Student: How does a nanobody grip a mostly helical site where hydrophobic side chains lie among charged ones and exposed backbone? The target is a group II intron maturase-specific domain-containing protein from a Lentisphaerota bacterium.

Target: MGKTRTGIHAESLLRFRRKVRKLTARDRGRSLAAVIGELNSLLRGWGGYFRPGLCETLAGELDHWIRRRLRAYVWTQWQLPRTRVSNLVERGTAQRWAVAVGNTRKGAWRLSKNGTVCAALPDDWFTRSAGVILLGSFCQ

Starting nanobody: EVQLVESGGGLVQAGGSLGLSCSASGLTIFGKAMGWYRQAPGKQREFVARIYVFGDTDYADTVKGRFTISRDNAKNTVYLQMNSLKPEDTAVYYCSSEFTRDRVYWGQGTLVTVSS

Co-folded model of the target and the binder:
Amino acid sequence: MGKTRTGIHAESLLRFRRKVRKLTARDRGRSLAAVIGELNSLLRGWGGYFRPGLCETLAGELDHWIRRRLRAYVWTQWQLPRTRVSNLVERGTAQRWAVAVGNTRKGAWRLSKNGTVCAALPDDWFTRSAGVILLGSFCQ
Amino acid sequence: EVQLVESGGGLVQAGGSLGLSCSASGLTIFGKAMGWYRQAPGKQREFVARIYVFGDTDYADTVKGRFTISRDNAKNTVYLQMNSLKPEDTAVYYCSSEFTRDRVYWGQGTLVTVSS
């Protein structure tokens, strides 16, 4: 209950969020692999340093937001409807729904909350398959 | 139907090298982490190496610097290059494919024997 669970200064959180926004900006033209590498360097350093004050609730909220940013990045990287449909199907989306979602006119940030997109890029895919070092790992 | 088929196992002298491969069928390795595990007689299966979707790798401490995992998504194949082999590396080596914790596939294994 002490300061070690909530001892992260608001300014440090704001700087962290800013860094994540910059690294995951969809208009950078960087490969997803490069983005994940840079992001992991940030997350490892920040998560390790602030571990004593990083409670499960805060880590969970930040991780949810980070996954959403990455989903939007992935959606943007896929670009074309054909590519989006193919990727959704390969990740277990039924063809009919993959076609409907893959041909959407909606933007990547709106789609990052879409149920079909979230099912195709599930929470544990980021850590188990994509190798993202999420902040929850520092809460033990 | 999903299959992961390991090959390249055999008998090798200590200090030698051996390359394993794992070919996937009925499943694309794109979008999935690929791994190698091993099981020596009478012991539990243990982690050896993992390669993530975008190329980052993890290794067990006992193999770091000696083993290299790689993937070729176009050939739907993952590899394990094993150098400076020791008798302790003797085991059946298994390939794995993981999308999520609930969607994991295993190969049947290939035997590697390292003689002293």

Tutor: It has to balance packing, charge and hydrogen bonding. All structures and binding effects here are computed, not measured. Numbering runs sequentially along each chain, without an antibody scheme. Each round mutates the best nanobody so far, the template.

Student: Are Phe54 to Pro and Phe99 to Tyr likely to strengthen binding?

Tutor: No, predicted binding is far weaker. In the template, Phe54 in CDR2 rests against target Leu32, Ala33 and Ile36, and Phe99 in CDR3 against target Arg91, Pro122 and Trp125. The variant has no reliable pose; losing one ring or adding a hydroxyl to the other could be responsible.

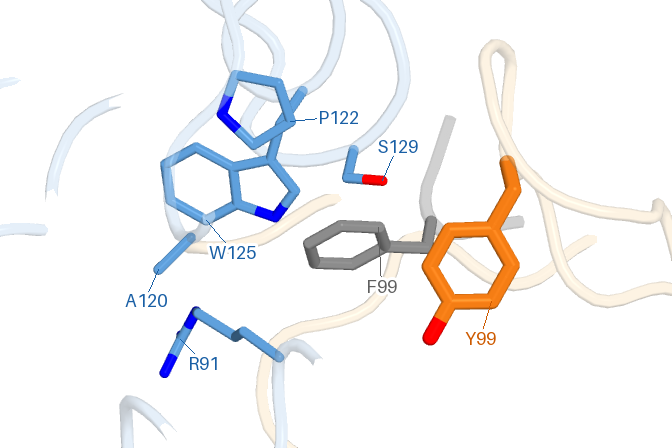
Phe99 to Tyr overlaid on the template pose near target Arg91, Pro122 and Trp125, with the old side chain gray, the new orange and target residues blue. Here and below, any dashes link polar atoms that lie close in one sampled model; the text follows the consensus of the predictions, so the two can differ.

Student: What's the verdict on Gly31 to Pro with Asp56 to Arg?

Tutor: Unfavourable, with much weaker predicted binding. Binder Gly31 makes a backbone hydrogen bond to target Trp125, while Asp56 grazes target Asn40. Proline may restrict CDR1 here, but without a trustworthy pose the cause is unclear.

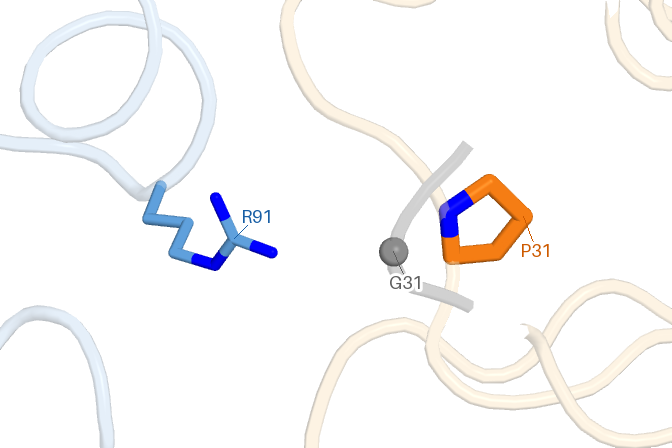
Gly31 to Pro overlaid on the template pose near target Arg91.

Student: Does the Phe99 to Glu variant retain less affinity than the template?

Tutor: Yes, far less is predicted, and its placement is uncertain. The ring lies against target Arg91, Pro122 and Trp125. A carboxylate probably loses that packing and is costly to strip of water, despite the nearby arginine.

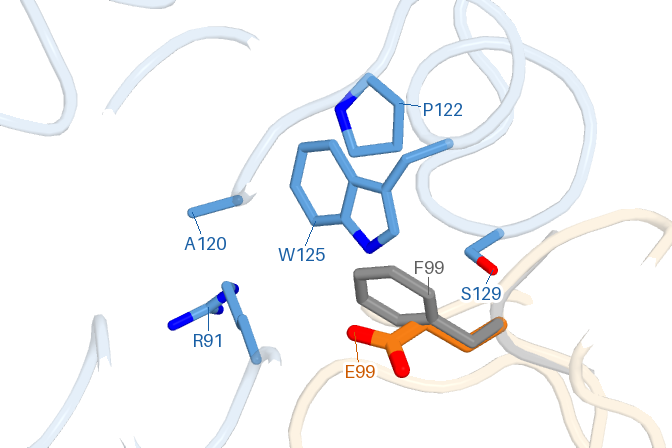
Phe99 to Glu beside target Arg91, Pro122 and Trp125.

Student: With Phe30 to Gly and Asp56 to Arg, is binding tighter or looser?

Tutor: Tighter, as modelled, so this becomes the template. Arg56 reaches target Gly131 and Ile133 and hydrogen-bonds to the former's backbone, despite target Arg44's positive charge nearby. Gly30 gives up marginal contacts, and binder Gly31 loses its bond to target Trp125. Arginine's reach may help, though neither mutation is isolated.

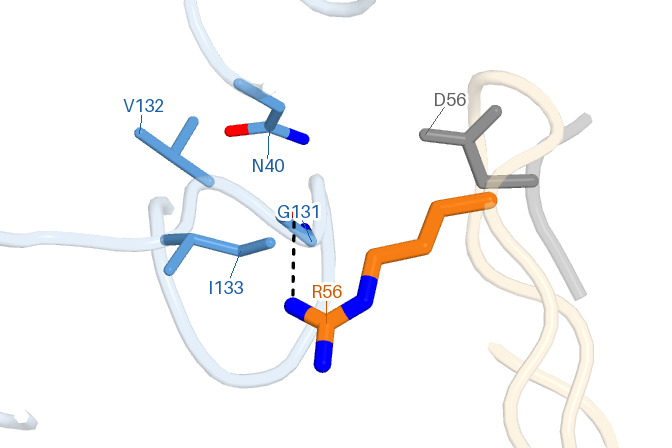
Asp56 to Arg beside target Asn40, Gly131 and Ile133.

Student: Are Tyr52 to Ile and Phe54 to Leu likely to help?

Tutor: No, predicted binding falls sharply, leaving no dependable pose. Binder Tyr52 spans target Arg128 through Gly131, and Phe54 covers the hydrophobic patch around target Leu32 and Ile36. Smaller, branched side chains may be poor substitutes for these flat rings.

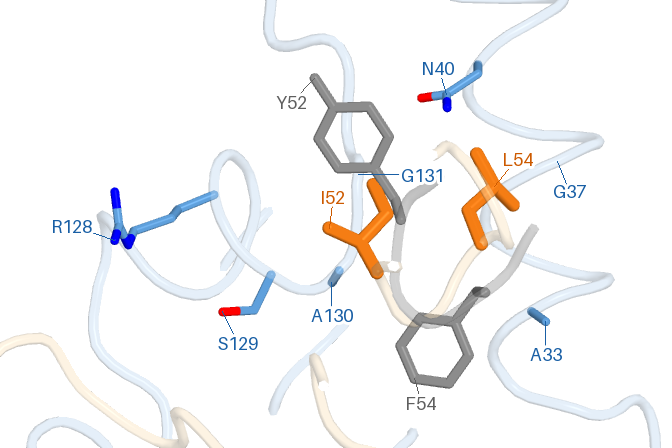
Tyr52 to Ile and Phe54 to Leu near target Ala33 and Arg128 through Gly131.

Student: How do Phe54 to Ile and Arg101 to Tyr fare?

Tutor: Unfavourably, with far weaker computed binding. They remove the ring from that same patch and binder Arg101's salt bridge to target Asp124. Either loss could matter, and the new contacts are uncertain.

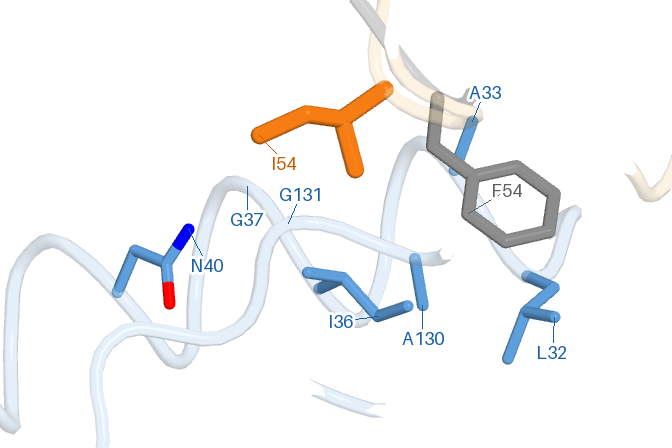
Phe54 to Ile beside target Leu32, Ala33 and Ile36.

Student: Do Ala33 to Val and Arg56 to His cost the nanobody affinity?

Tutor: Yes, a large loss is predicted, with no convincing pose. Binder Ala33 skims target Arg128 and Ser129, where valine might crowd. Histidine may also be too short to keep arginine's bond to target Gly131.

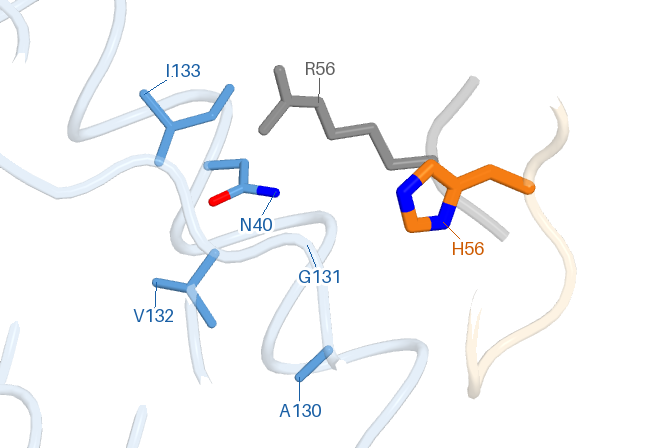
Arg56 to His beside target Asn40, Gly131 and Ile133.

Student: Is binding tighter or looser with Val53 to Ile and Phe99 to Leu?

Tutor: Neither; predicted affinity is about the same, and the template stays. Ile53 keeps the backbone pairing with target Ser129 and adds packing against target Trp125 and Ala130. Leu99 also meets that tryptophan, whereas this template's Phe99 only brushes target Arg128. Binder Phe54 and Arg56 each lose some packing, so gains and losses may cancel.

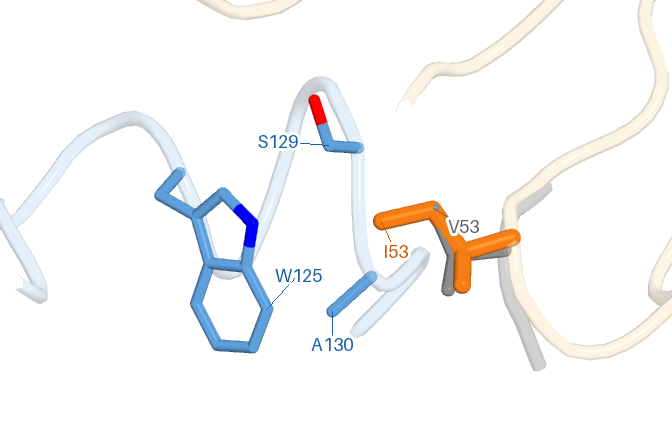
Val53 to Ile beside target Trp125, Ser129 and Ala130.

Student: Is Lys32 to Tyr likely to strengthen binding?

Tutor: Yes, predicted binding improves, and the mutation is kept. Lys32 has no lasting target contact, and Tyr32 only grazes target Ser129. However, binder Gly31 and Ala33 gain backbone hydrogen bonds to that serine, suggesting that tyrosine works indirectly by positioning CDR1.

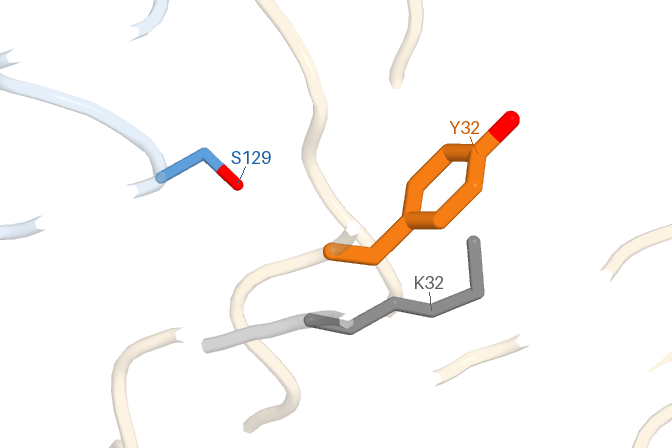
Lys32 to Tyr beside target Ser129.

Student: What's the verdict on Gly31 to Pro with Val104 to Thr?

Tutor: Favourable: modelled binding improves, and both join the template. Pro31 leans on target Arg91, and its backbone bond switches from target Ser129 to Trp125. Binder position 104 makes no steady contact either way, though an indirect contribution is possible. Given proline's earlier setback, it may need the loop that now carries Gly30 and Tyr32.

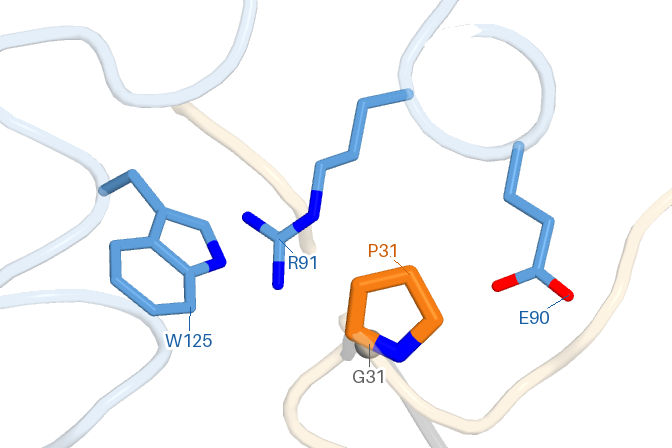
Gly31 to Pro beside target Glu90, Arg91 and Trp125.

Student: Does a variant with Val53 to Tyr and Arg103 to Pro retain less affinity?

Tutor: Yes, much less is expected. Tyr53 keeps the backbone pairing but trades packing against target Ser129 and Ala130 for Trp125. Pro103 loses arginine's hydrogen bond to the target Arg91 backbone, and Arg56 loses its bond to target Gly131. Tyrosine's bulk may displace CDR2, or proline may distort CDR3.

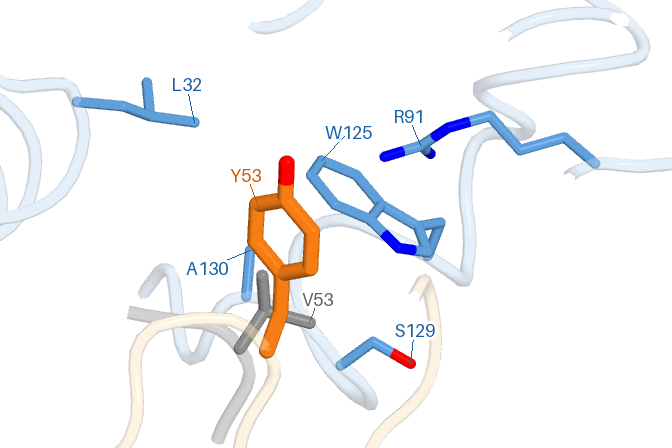
Val53 to Tyr beside target Trp125, Ser129 and Ala130.

Student: Do Arg56 to Gly and Phe99 to Leu make a tighter or looser binder?

Tutor: Far looser, by prediction. Gly56 abandons target Gly131 and Ile133. Leu99 still touches target Trp125 but loses Arg91 and Pro122. Leucine's earlier tolerance points toward the missing arginine, but Phe99 packs more extensively in this template, so both may matter.

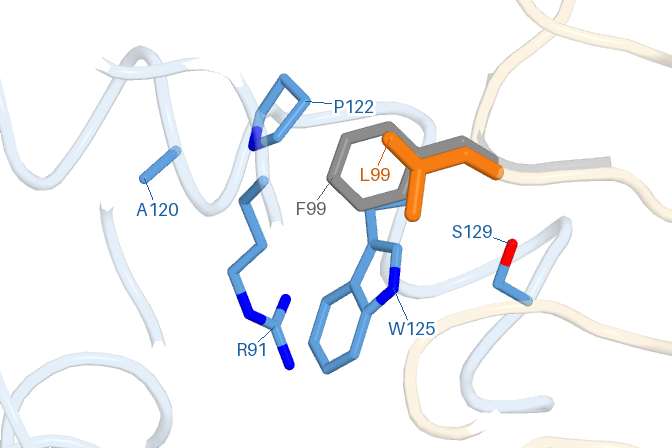
Phe99 to Leu beside target Arg91, Pro122 and Trp125.

Student: Are Thr28 to Asn and Tyr52 to Phe likely to strengthen binding?

Tutor: No, they are predicted to be roughly neutral, and neither is kept. Asn28 adds a hydrogen bond to target Glu90, which threonine already touches, while binder Pro31 and Phe54 lose some packing. Phe52 covers the same stretch as tyrosine, suggesting that the ring matters more than its hydroxyl.

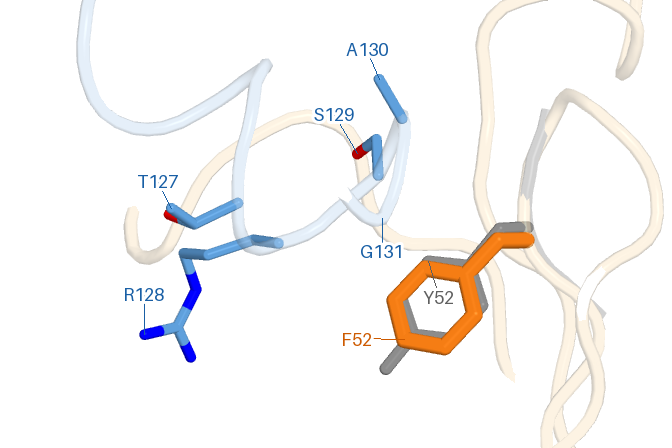
Tyr52 to Phe beside target Arg128 through Gly131.

Student: What's the verdict on Arg101 to Tyr alone?

Tutor: Unfavourable, with far weaker predicted binding. Here Arg101 makes a backbone hydrogen bond to target Asp124 and lies against target Arg128 despite their like charges. Tyrosine loses both and touches target Gly92 instead. A flexible, positive side chain probably suits the aspartate's surroundings better.

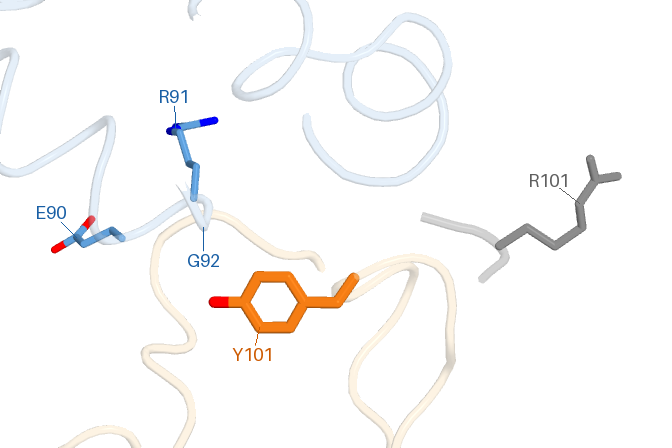
Arg101 to Tyr near target Glu90, Arg91 and Gly92, with the template overlaid on the new pose.

Student: Do Ala33 to His and Tyr52 to Gln leave the nanobody with less affinity?

Tutor: Yes, far less as computed, and no credible pose emerges. Binder Ala33 fits against target Ser129, where histidine may be too large. Glutamine also removes the ring covering target Arg128 through Gly131. The two effects cannot be separated.

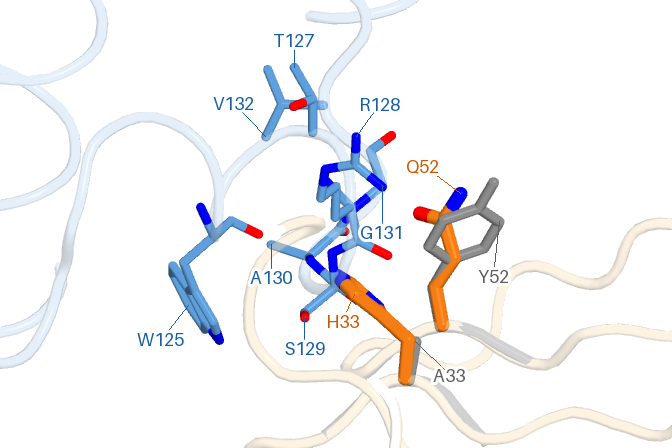
Ala33 to His and Tyr52 to Gln overlaid on the template pose near target Trp125 and Arg128 through Gly131.

Student: Which design is best overall?

Tutor: The one carrying Phe30 to Gly, Gly31 to Pro, Lys32 to Tyr, Asp56 to Arg and Val104 to Thr. It has a confidently modelled interface and far better predicted binding than the start.

Its sequence: EVQLVESGGGLVQAGGSLGLSCSASGLTIGPYAMGWYRQAPGKQREFVARIYVFGRTDYADTVKGRFTISRDNAKNTVYLQMNSLKPEDTAVYYCSSEFTRDRTYWGQGTLVTVSS

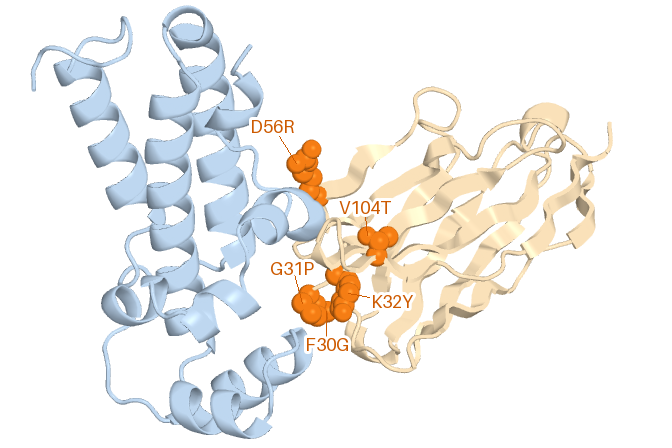
The final complex, with the target pale blue, the binder pale orange and mutated side chains as orange spheres.

Student: So what does this target want from a binder?

Tutor: The predictions favour hydrophobic packing around hydrogen bonds to target Ser129. On the binder, that means aromatic rings at 52 and 54, valine or isoleucine at 53, and phenylalanine at 99 against target Trp125, with leucine tolerated in one setting. They favour arginines at 56, 101 and 103, facing target Gly131, Asp124 and Arg91 respectively, and a CDR1 combining Gly30, Pro31 and Tyr32 with a small Ala33.

They argue most directly against glutamate at binder position 99 and tyrosine at 101. Paired mutations also suggest avoiding bulk at 33 or 53, removing the CDR2 rings, or shortening Arg56.